The binder, a 71-residue minibinder, covered an exposed strand edge of a phage head-tail adaptor, together with the neighbouring surface and a short helical segment.

Target sequence: MNSLTWDDTVTLIGTSGFAEDELGQQIPVTEETTVYCSKMPVSRQEFYLAGQSDIQVSEILVVHPYEYNGEKTVIFNGKKLHIIKTYQLSMDELELTCTERLGDKSG

Starting binder sequence: GRMRFKGFRLEYEIGERRGRKYARFNIYPSKAKTPFKRVTVISSRASYKRLYRMALRLAKEAVDEVLELLQ

Folding the sequences together gives this model.
């Protein structure tokens, strides 16, 4: 039984252009948006899929879809994670499947 | 509102859109016209004061991080 608590936060990482520093060098402008989220256990289905593809799912986070703008990188509890899948559970619930690394099978 | 932190200019806005409160900080190098980072915290449940405090803390952390990289 899923119970959404919205007690955690996650920071969505985006980039929207460049700025100049005092030396005239361009640096990227980053947009960091912190939203409340629900941390969910990794389901048996996600564990099964990860085992088949050798991808280690680190976190499953639920956010509001209208607060998500297609970011592919998040910071959660100090860890940088990559979003490998999104799935809209309802009008107000978007599930983010996150891993610490992007597939290692090609090596 | 406006403030300065370790040579950076922080300009902030607190507001609401579609029933969701937010606090946003734009972080500018000393004389730049464009922020190098924008930090936003959004919630429907948290108070404006709590969102402001969280966004300010995150903005100050962002300044500290960039200063370490510029050393």
């Amino acid at each position: 039984m899923n119970s959404l608590t919205w007690d955690d936060t996650v920071t969505l990482i985006g980039t929207s252009g460049f700025a100049e520093d005092e030396l005239g060098q361009q640096i990227p402008v980053t947009e960091e948006t912190t939203v409340y989220c629900s941390k969910m256990p990794v389901s048996r289905q996600e564990f099964y899929l990860a085992g088949q593809s050798d991808i280690q799912v680190s976190e499953i986070l639920v956010v509001h879809p209208y607060e998500y703008n297609g970011e592919k990188t998040v910071i959660f509890n100090g860890k940088k994670l990559h979003i490998i899948k999104t799935y809209q559970l309802s009008m107000d619930e978007l599930e983010l499947t996150c891993t610490e690394r992007l597939g290692d099978k090609s090596g | 509102g406006r403030m300065r932190f370790k040579g950076f200019r922080l300009e902030y806005e607190i507001g609401e859109r579609r029933g969701r409160k937010y606090a946003r900080f734009n972080i500018y190098p000393s004389k730049a016209k464009t922020p190098f980072k924008r930090v936003t915290v959004i919630s429907s449940r948290a108070s404006y004061k709590r969102l402001y405090r969280m966004a300010l803390r995150l903005a100050k952390e962002a300044v500290d991080e960039v200063l370490e990289l510029l050393q």

The direction of every binding change came from computation, as did the structures, and no measurement confirmed either. Residues below are the binder's unless assigned to the target.

In the starting model, Phe36, Arg38, Thr40 and Ile42 of the binder's fourth strand formed backbone hydrogen bonds with target Thr30, Glu32 and Thr34. Salt bridges joined Lys37, Arg38 and Arg20 to target Glu32, Glu31 and Glu67, respectively. Each variant was compared with the parent sequence, the best design up to that point, and replaced it only by ranking higher.

The variant p.Arg20Tyr, p.Phe36Tyr, p.Met54Gln ranked lower than the starting design. No reliable complex was predicted, leaving its contacts unknown. Arg20, in the third strand, had engaged target Tyr66 and Glu67, and tyrosine could not preserve its salt bridge. Phe36 had joined the strand pairing, while helical Met54 had only grazed the target. No single change could be blamed.

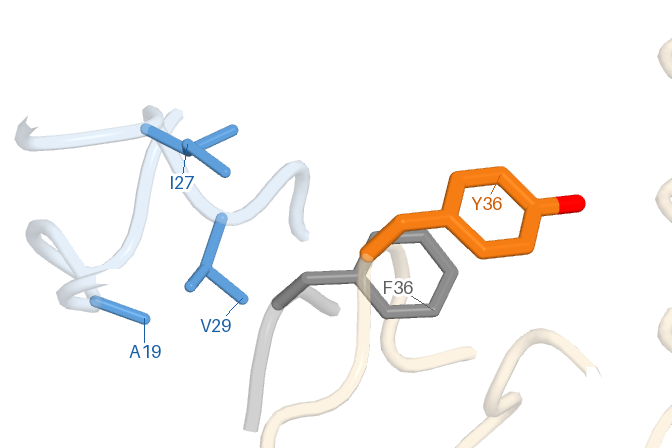
The change p.Phe36Tyr near target Ala19, Ile27 and Val29, with the old side chain gray, the new one orange and target residues blue. Dashes in these pictures mark polar contacts in a single prediction; a bond that most other predictions lack is treated as absent in the text.

With p.Arg20His, p.Pro35Ala and p.Phe36Arg, the rank was essentially unchanged. His20 still lay against target Tyr66 and exchanged the salt bridge to target Glu67 for a hydrogen bond. Arg36 kept the backbone bond to target Thr30 and rested on target Ile27, while loop position 35 remained peripheral. These substitute contacts may have sufficed, although Lys37 lost its packing on target Glu32.

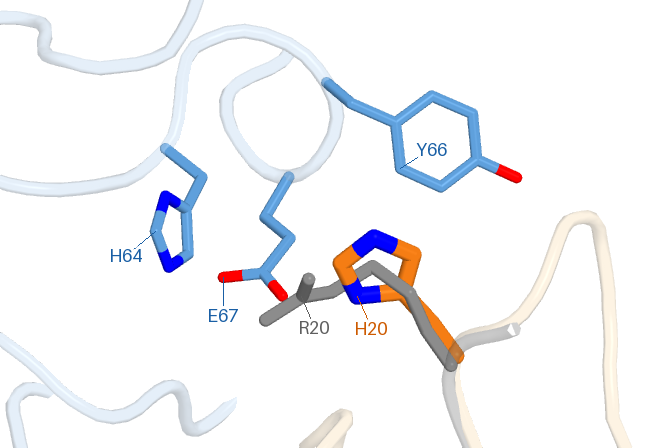
The change p.Arg20His beside target His64, Tyr66 and Glu67.

Combining p.Glu16Arg and p.Thr34Pro produced a higher-ranking variant, which became the parent sequence. Position 16, in the second strand, had no persistent target contact in either form. In the loop preceding the pairing strand, Thr34 had rested on target Ala19, whereas Pro34 met target Asp21 and Ile27. Proline may have stiffened this loop, and the added positive charge may have suited the acidic target.

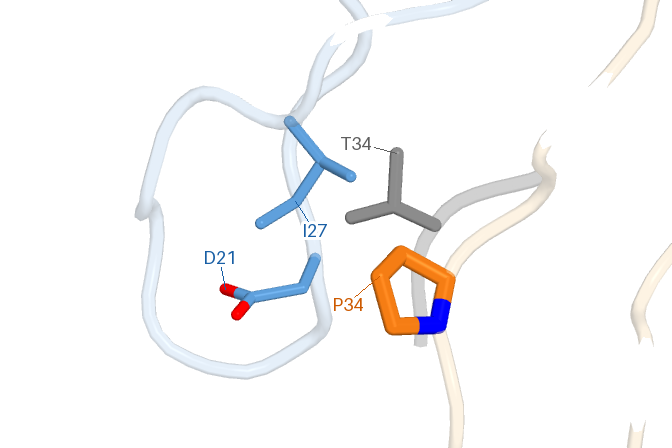
The change p.Thr34Pro near target Asp21 and Ile27, with the old binder superimposed on the new pose.

The pair p.Lys37Leu and p.Asp64Glu ranked lower. Leu37 packed against target Thr30 and Glu32 as lysine had, but could not form the salt bridge. Helical position 64 made no lasting contact before or after. Leaving target Glu32 without a positive partner was a plausible cause.

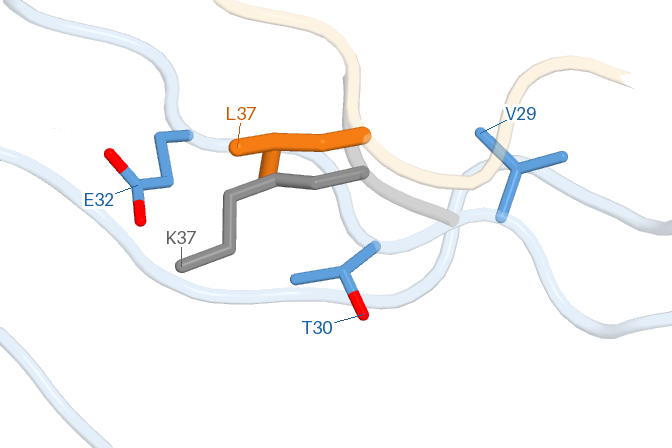
The change p.Lys37Leu beside target Val29, Thr30 and Glu32.

A variant carrying p.Arg20Leu, p.Lys37Thr, p.Arg38Thr and p.Val39Arg also ranked lower. The salt bridges from positions 20, 37 and 38 disappeared, Thr37 only brushed target Thr30, and Thr38 lost the backbone bond to that residue. Arg39 supplied a new bridge to target Glu32, apparently too little to offset these losses.

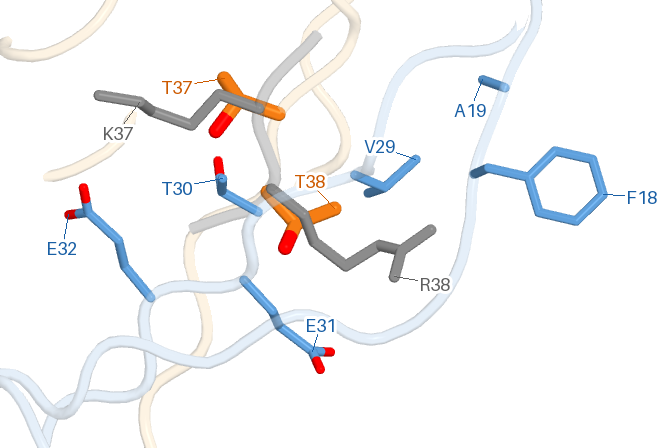
The changes p.Arg38Thr and p.Lys37Thr near target Phe18, Ala19 and Val29 through Glu32.

Introducing p.Arg20Val and p.Pro34Leu lowered the rank. Short, uncharged Val20 scarcely reached target Tyr66 and Glu67. Leu34 spread over target Ala19, Glu20, Asp21 and Ile27, a broader patch than proline had covered, but Ala46 lost contact with target Tyr36. The extra packing may not have repaid the loss of arginine's reach and proline's rigidity.

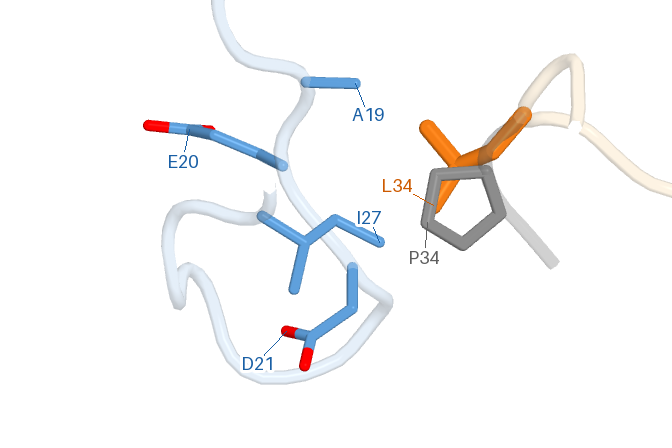
The change p.Pro34Leu against target Ala19, Glu20, Asp21 and Ile27.

The combination p.Arg20Tyr, p.Lys37Phe, p.Arg38Asn and p.Met54Ile ranked far lower. It could not be placed on the target with confidence. The changes removed the positive partners of target Glu67, Glu32 and Glu31 at once, a likely penalty on so acidic a surface, and replaced a methionine that had touched target Thr9.

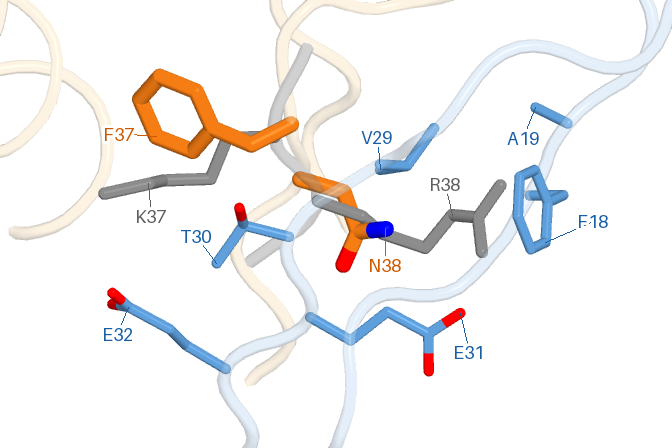
The changes p.Arg38Asn and p.Lys37Phe, superimposed on the earlier pose, near target Phe18, Ala19 and Val29 through Glu32.

After p.Val39Asp, p.Ile42Val and p.Ala46Asp, the rank fell sharply, and no dependable pose emerged. Val39 had lain close to target Glu32, where aspartate might be repelled. Ile42 had packed on target Thr33 and loop residue Ala46 on target Tyr36, so shortening one and charging the other may also have disturbed that end of the interface.

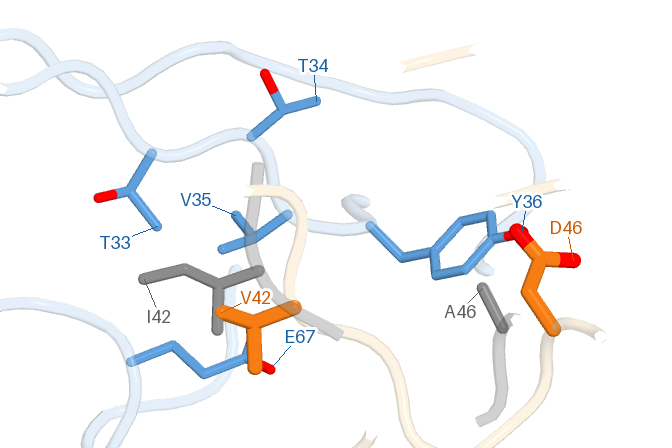
The changes p.Ile42Val and p.Ala46Asp near target Thr33 through Tyr36 and Glu67.

The variant p.Lys37Leu, p.Glu65Arg, p.Leu69Ala ranked higher and was adopted as the parent sequence. Leu37 again kept the packing without the salt bridge, but Arg65 now reached from the helix to pair with target Glu32 and touch target Ile75. Glu65 had made no stable contact, nor did either residue at position 69. The contrast with the earlier Leu37 variant suggested that lysine was dispensable once Arg65 supplied the charge.

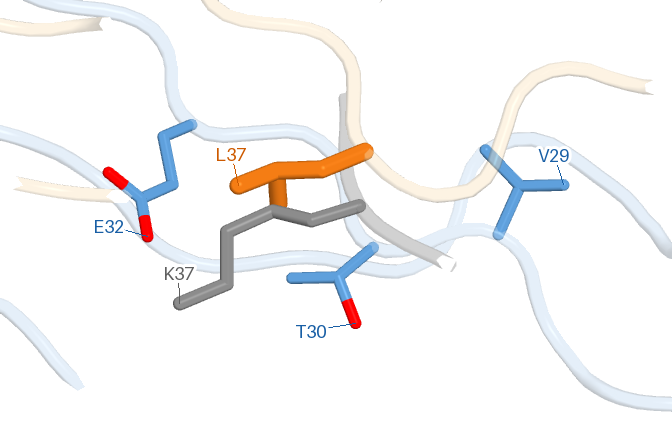
The change p.Lys37Leu near target Val29, Thr30 and Glu32.

Together, p.Arg17Lys, p.Pro29Ala, p.Pro34Thr and p.Arg65Glu ranked much lower. Positions 17 and 29 stayed clear of the target, and position 34 rested on target Ala19 in both forms. Glu65 lost the contacts with target Glu32 and Ile75. With leucine at position 37, this again left target Glu32 unpaired, although removing two loop prolines may have contributed.

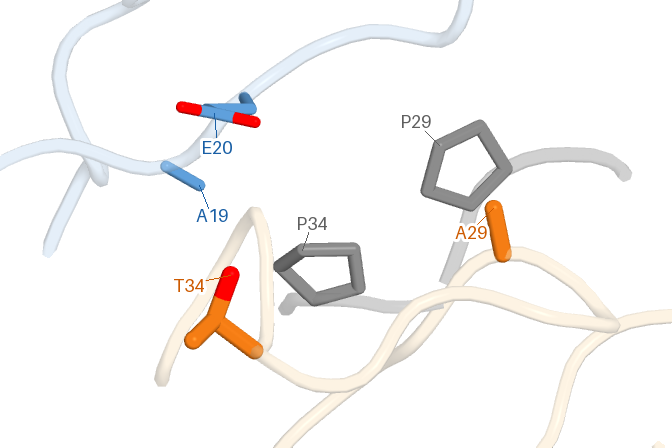
The changes p.Pro34Thr and p.Pro29Ala, shown with target Ala19 and Glu20.

The changes p.Arg20Gln, p.Arg38Pro, p.Met54Lys and p.Arg65Phe gave a far lower rank and no credible complex. Proline lacks the amide hydrogen needed to maintain Arg38's backbone pairing, and phenylalanine could not replace Arg65's salt bridge. Either might have been damaging, apart from any effect of altering the residues against target Tyr66 and Thr9.

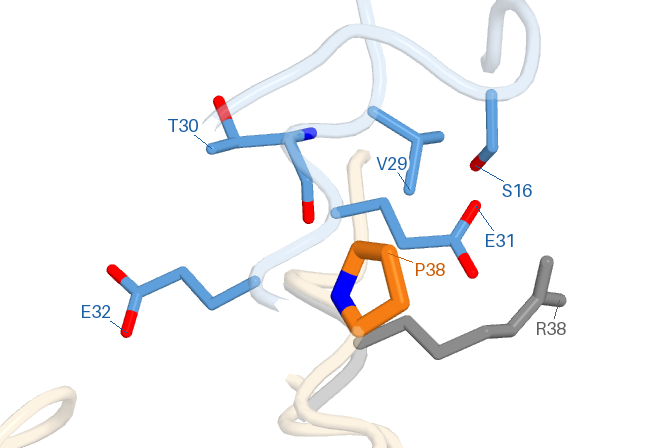
The change p.Arg38Pro, superimposed on the earlier pose, near target Ser16 and Val29 through Glu32.

A variant with p.Arg38Ile, p.Thr40Ile and p.Leu58Ile ranked far below the parent sequence, with its position on the target unresolved. Arg38 and Thr40 had bonded to the target backbone while packing on target Glu31 and Thr33. Isoleucine generally suits strands, so the difficulty may have been nonpolar side chains on this polar surface. It is also less suited to a helix than Leu58, which had touched target Thr34.

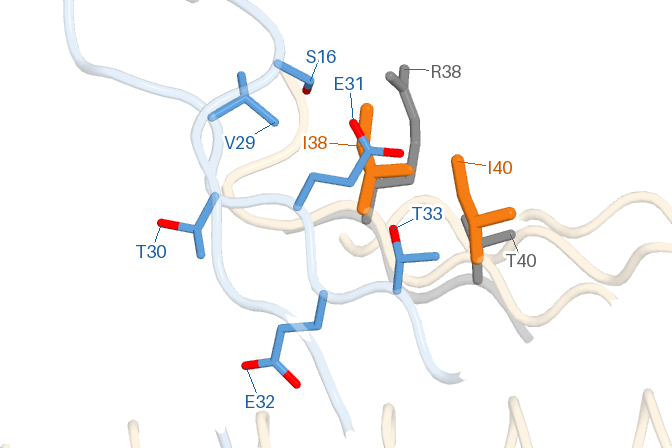
The changes p.Arg38Ile and p.Thr40Ile, superimposed on the earlier pose, near target Ser16 and Val29 through Thr33.

Pairing p.Arg4Glu with p.Ala46Val left the rank about level. Val46 packed on target Tyr36, which alanine had only skimmed, and Arg38 gained contact with target Val29. Position 4, in the first strand, did not engage the target. The added packing brought no evident net benefit, and the parent sequence was retained.

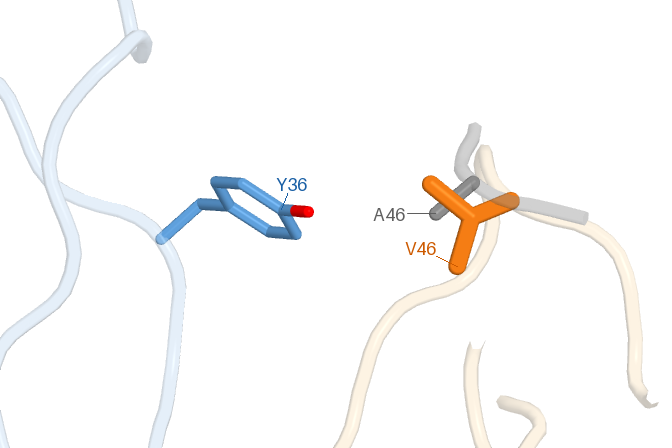
The change p.Ala46Val beside target Tyr36.

The helix variant p.Leu58His, p.Arg65Trp ranked much lower. No trustworthy pose was obtained. Histidine put a polar ring where leucine had packed on target Thr34, and tryptophan removed the charge facing target Glu32. Both rings might also have fitted poorly between helix and strand.

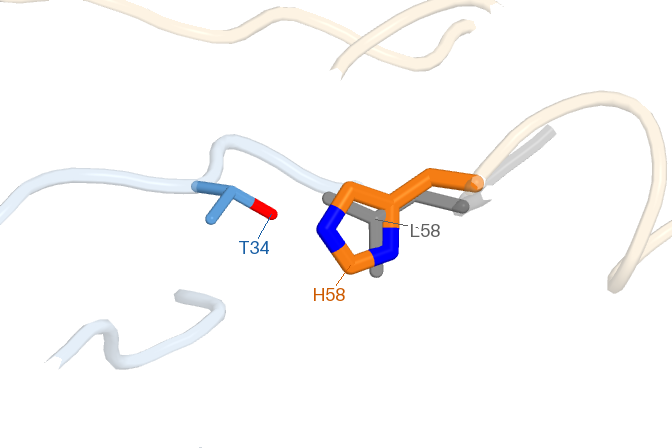
The change p.Leu58His beside target Thr34.

With p.Arg4Glu, p.Ser30Pro, p.Ala46Val and p.Asp64Glu, the design ranked higher, and all four changes were carried forward. Val46 again packed on target Tyr36, while the other three positions made no sustained contact. Ala32 and Phe36 gained packing on target Asp21, and Pro34 on target Ile27. Since the changes at 4 and 46 had been neutral together, the gain appeared to require Pro30, Glu64 or both. Proline may have shaped the loop, and glutamate favors helices more than aspartate does.

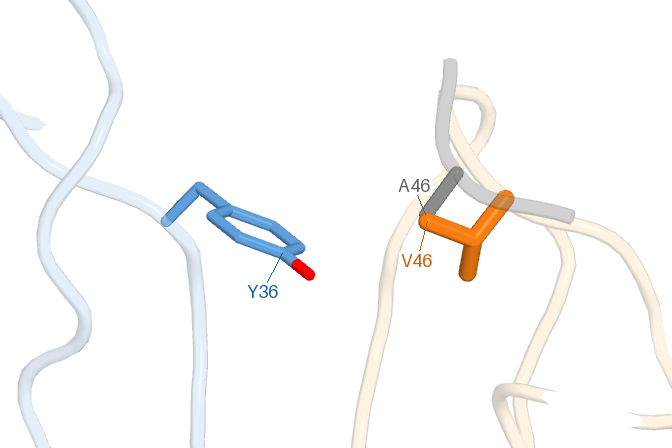
The change p.Ala46Val against target Tyr36.

The variant p.Thr40Gln, p.Ser43Met ranked lower. Gln40 kept the backbone pairing and added a hydrogen bond to target Thr33, while Met43 extended from target Tyr36 onto target Thr9, Thr34 and Val35. However, Ala32 and Phe36 lost contact with target Asp21, and Phe36 with target Ala19. The longer side chains may have shifted the binder at the expense of the opposite end.

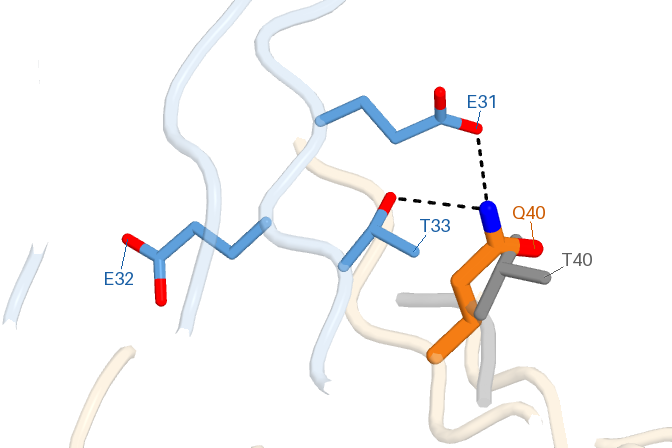
The change p.Thr40Gln near target Glu31, Glu32 and Thr33.

Introducing p.Phe36Asp and p.Arg38Asn lowered the rank greatly and left the binding mode uncertain. Phe36 had covered target Ala19, Asp21, Ile27 and Val29, while Arg38 had hydrogen-bonded to target Ser16 and lain along target Glu31. Short, negative aspartate probably suited this largely nonpolar patch poorly, unlike the long arginine tolerated earlier. Asparagine lacked Arg38's reach and charge, and both new residues are weak strand formers.

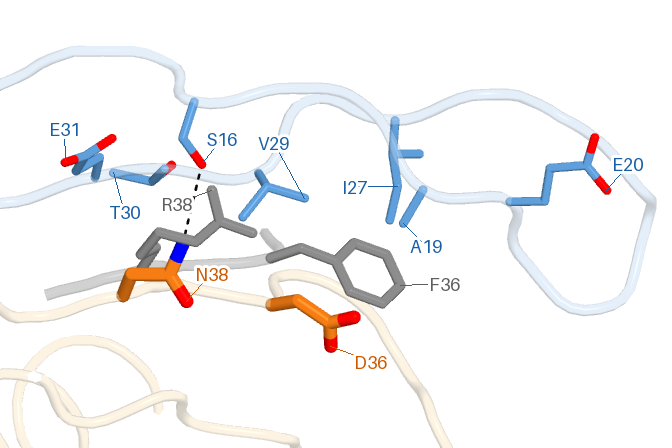
The changes p.Phe36Asp and p.Arg38Asn near target Ser16, Ala19, Glu20, Ile27, Val29, Thr30 and Glu31.

The pair p.Ala32Val and p.Leu37Tyr ranked far lower. Loop residue Val32 stayed against target Asp21 and traded packing on target Glu22 for a backbone hydrogen bond. Tyr37 touched target Glu32 as well as target Thr30, and Arg38 lost its bond to target Ser16. These modest differences did not explain so large a drop.

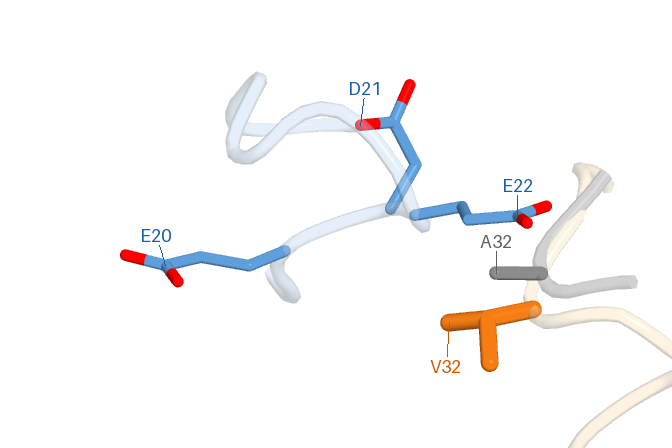
The change p.Ala32Val near target Glu20, Asp21 and Glu22.

The best design overall was the variant that introduced Pro30. It ranked far higher than the start, had a confidently predicted interface, and carried p.Arg4Glu, p.Glu16Arg, p.Ser30Pro, p.Thr34Pro, p.Lys37Leu, p.Ala46Val, p.Asp64Glu, p.Glu65Arg and p.Leu69Ala.

Final binder sequence: GRMEFKGFRLEYEIGRRRGRKYARFNIYPPKAKPPFLRVTVISSRVSYKRLYRMALRLAKEAVERVLEALQ

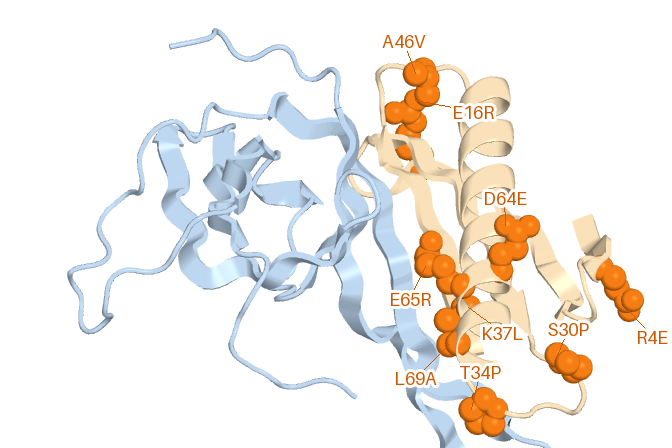
The final complex, with the target pale blue, the binder pale orange and side chains differing from the start as orange spheres.

For this target, the predictions favored an intact strand pairing through binder positions 36, 38, 40 and 42. They favored a large side chain at 36 for the patch around target Ile27, arginine at 38 beside target Glu31, compact polar threonine at 40, and isoleucine at 42 against target Thr33. Target Glu32 was best served by a positive partner, with helical Arg65 alongside Leu37 the preferred arrangement. Arginine or histidine at 20 suited target Tyr66, Leu58 covered target Thr34, and small residues at 43 and 46 met target Tyr36. Prolines at 30 and 34 accompanied gains in the loop, where Ala32 met target Asp21 and Glu22.

The predictions disfavored leaving target Glu32 unpaired, replacing Arg38, placing aspartate at 36, 39 or 46, and introducing aromatic rings at 37, 58 or 65. Enlarging side chains merely to add contacts was not reliably rewarded. Because every variant combined changes, these preferences remained inferences about the individual positions.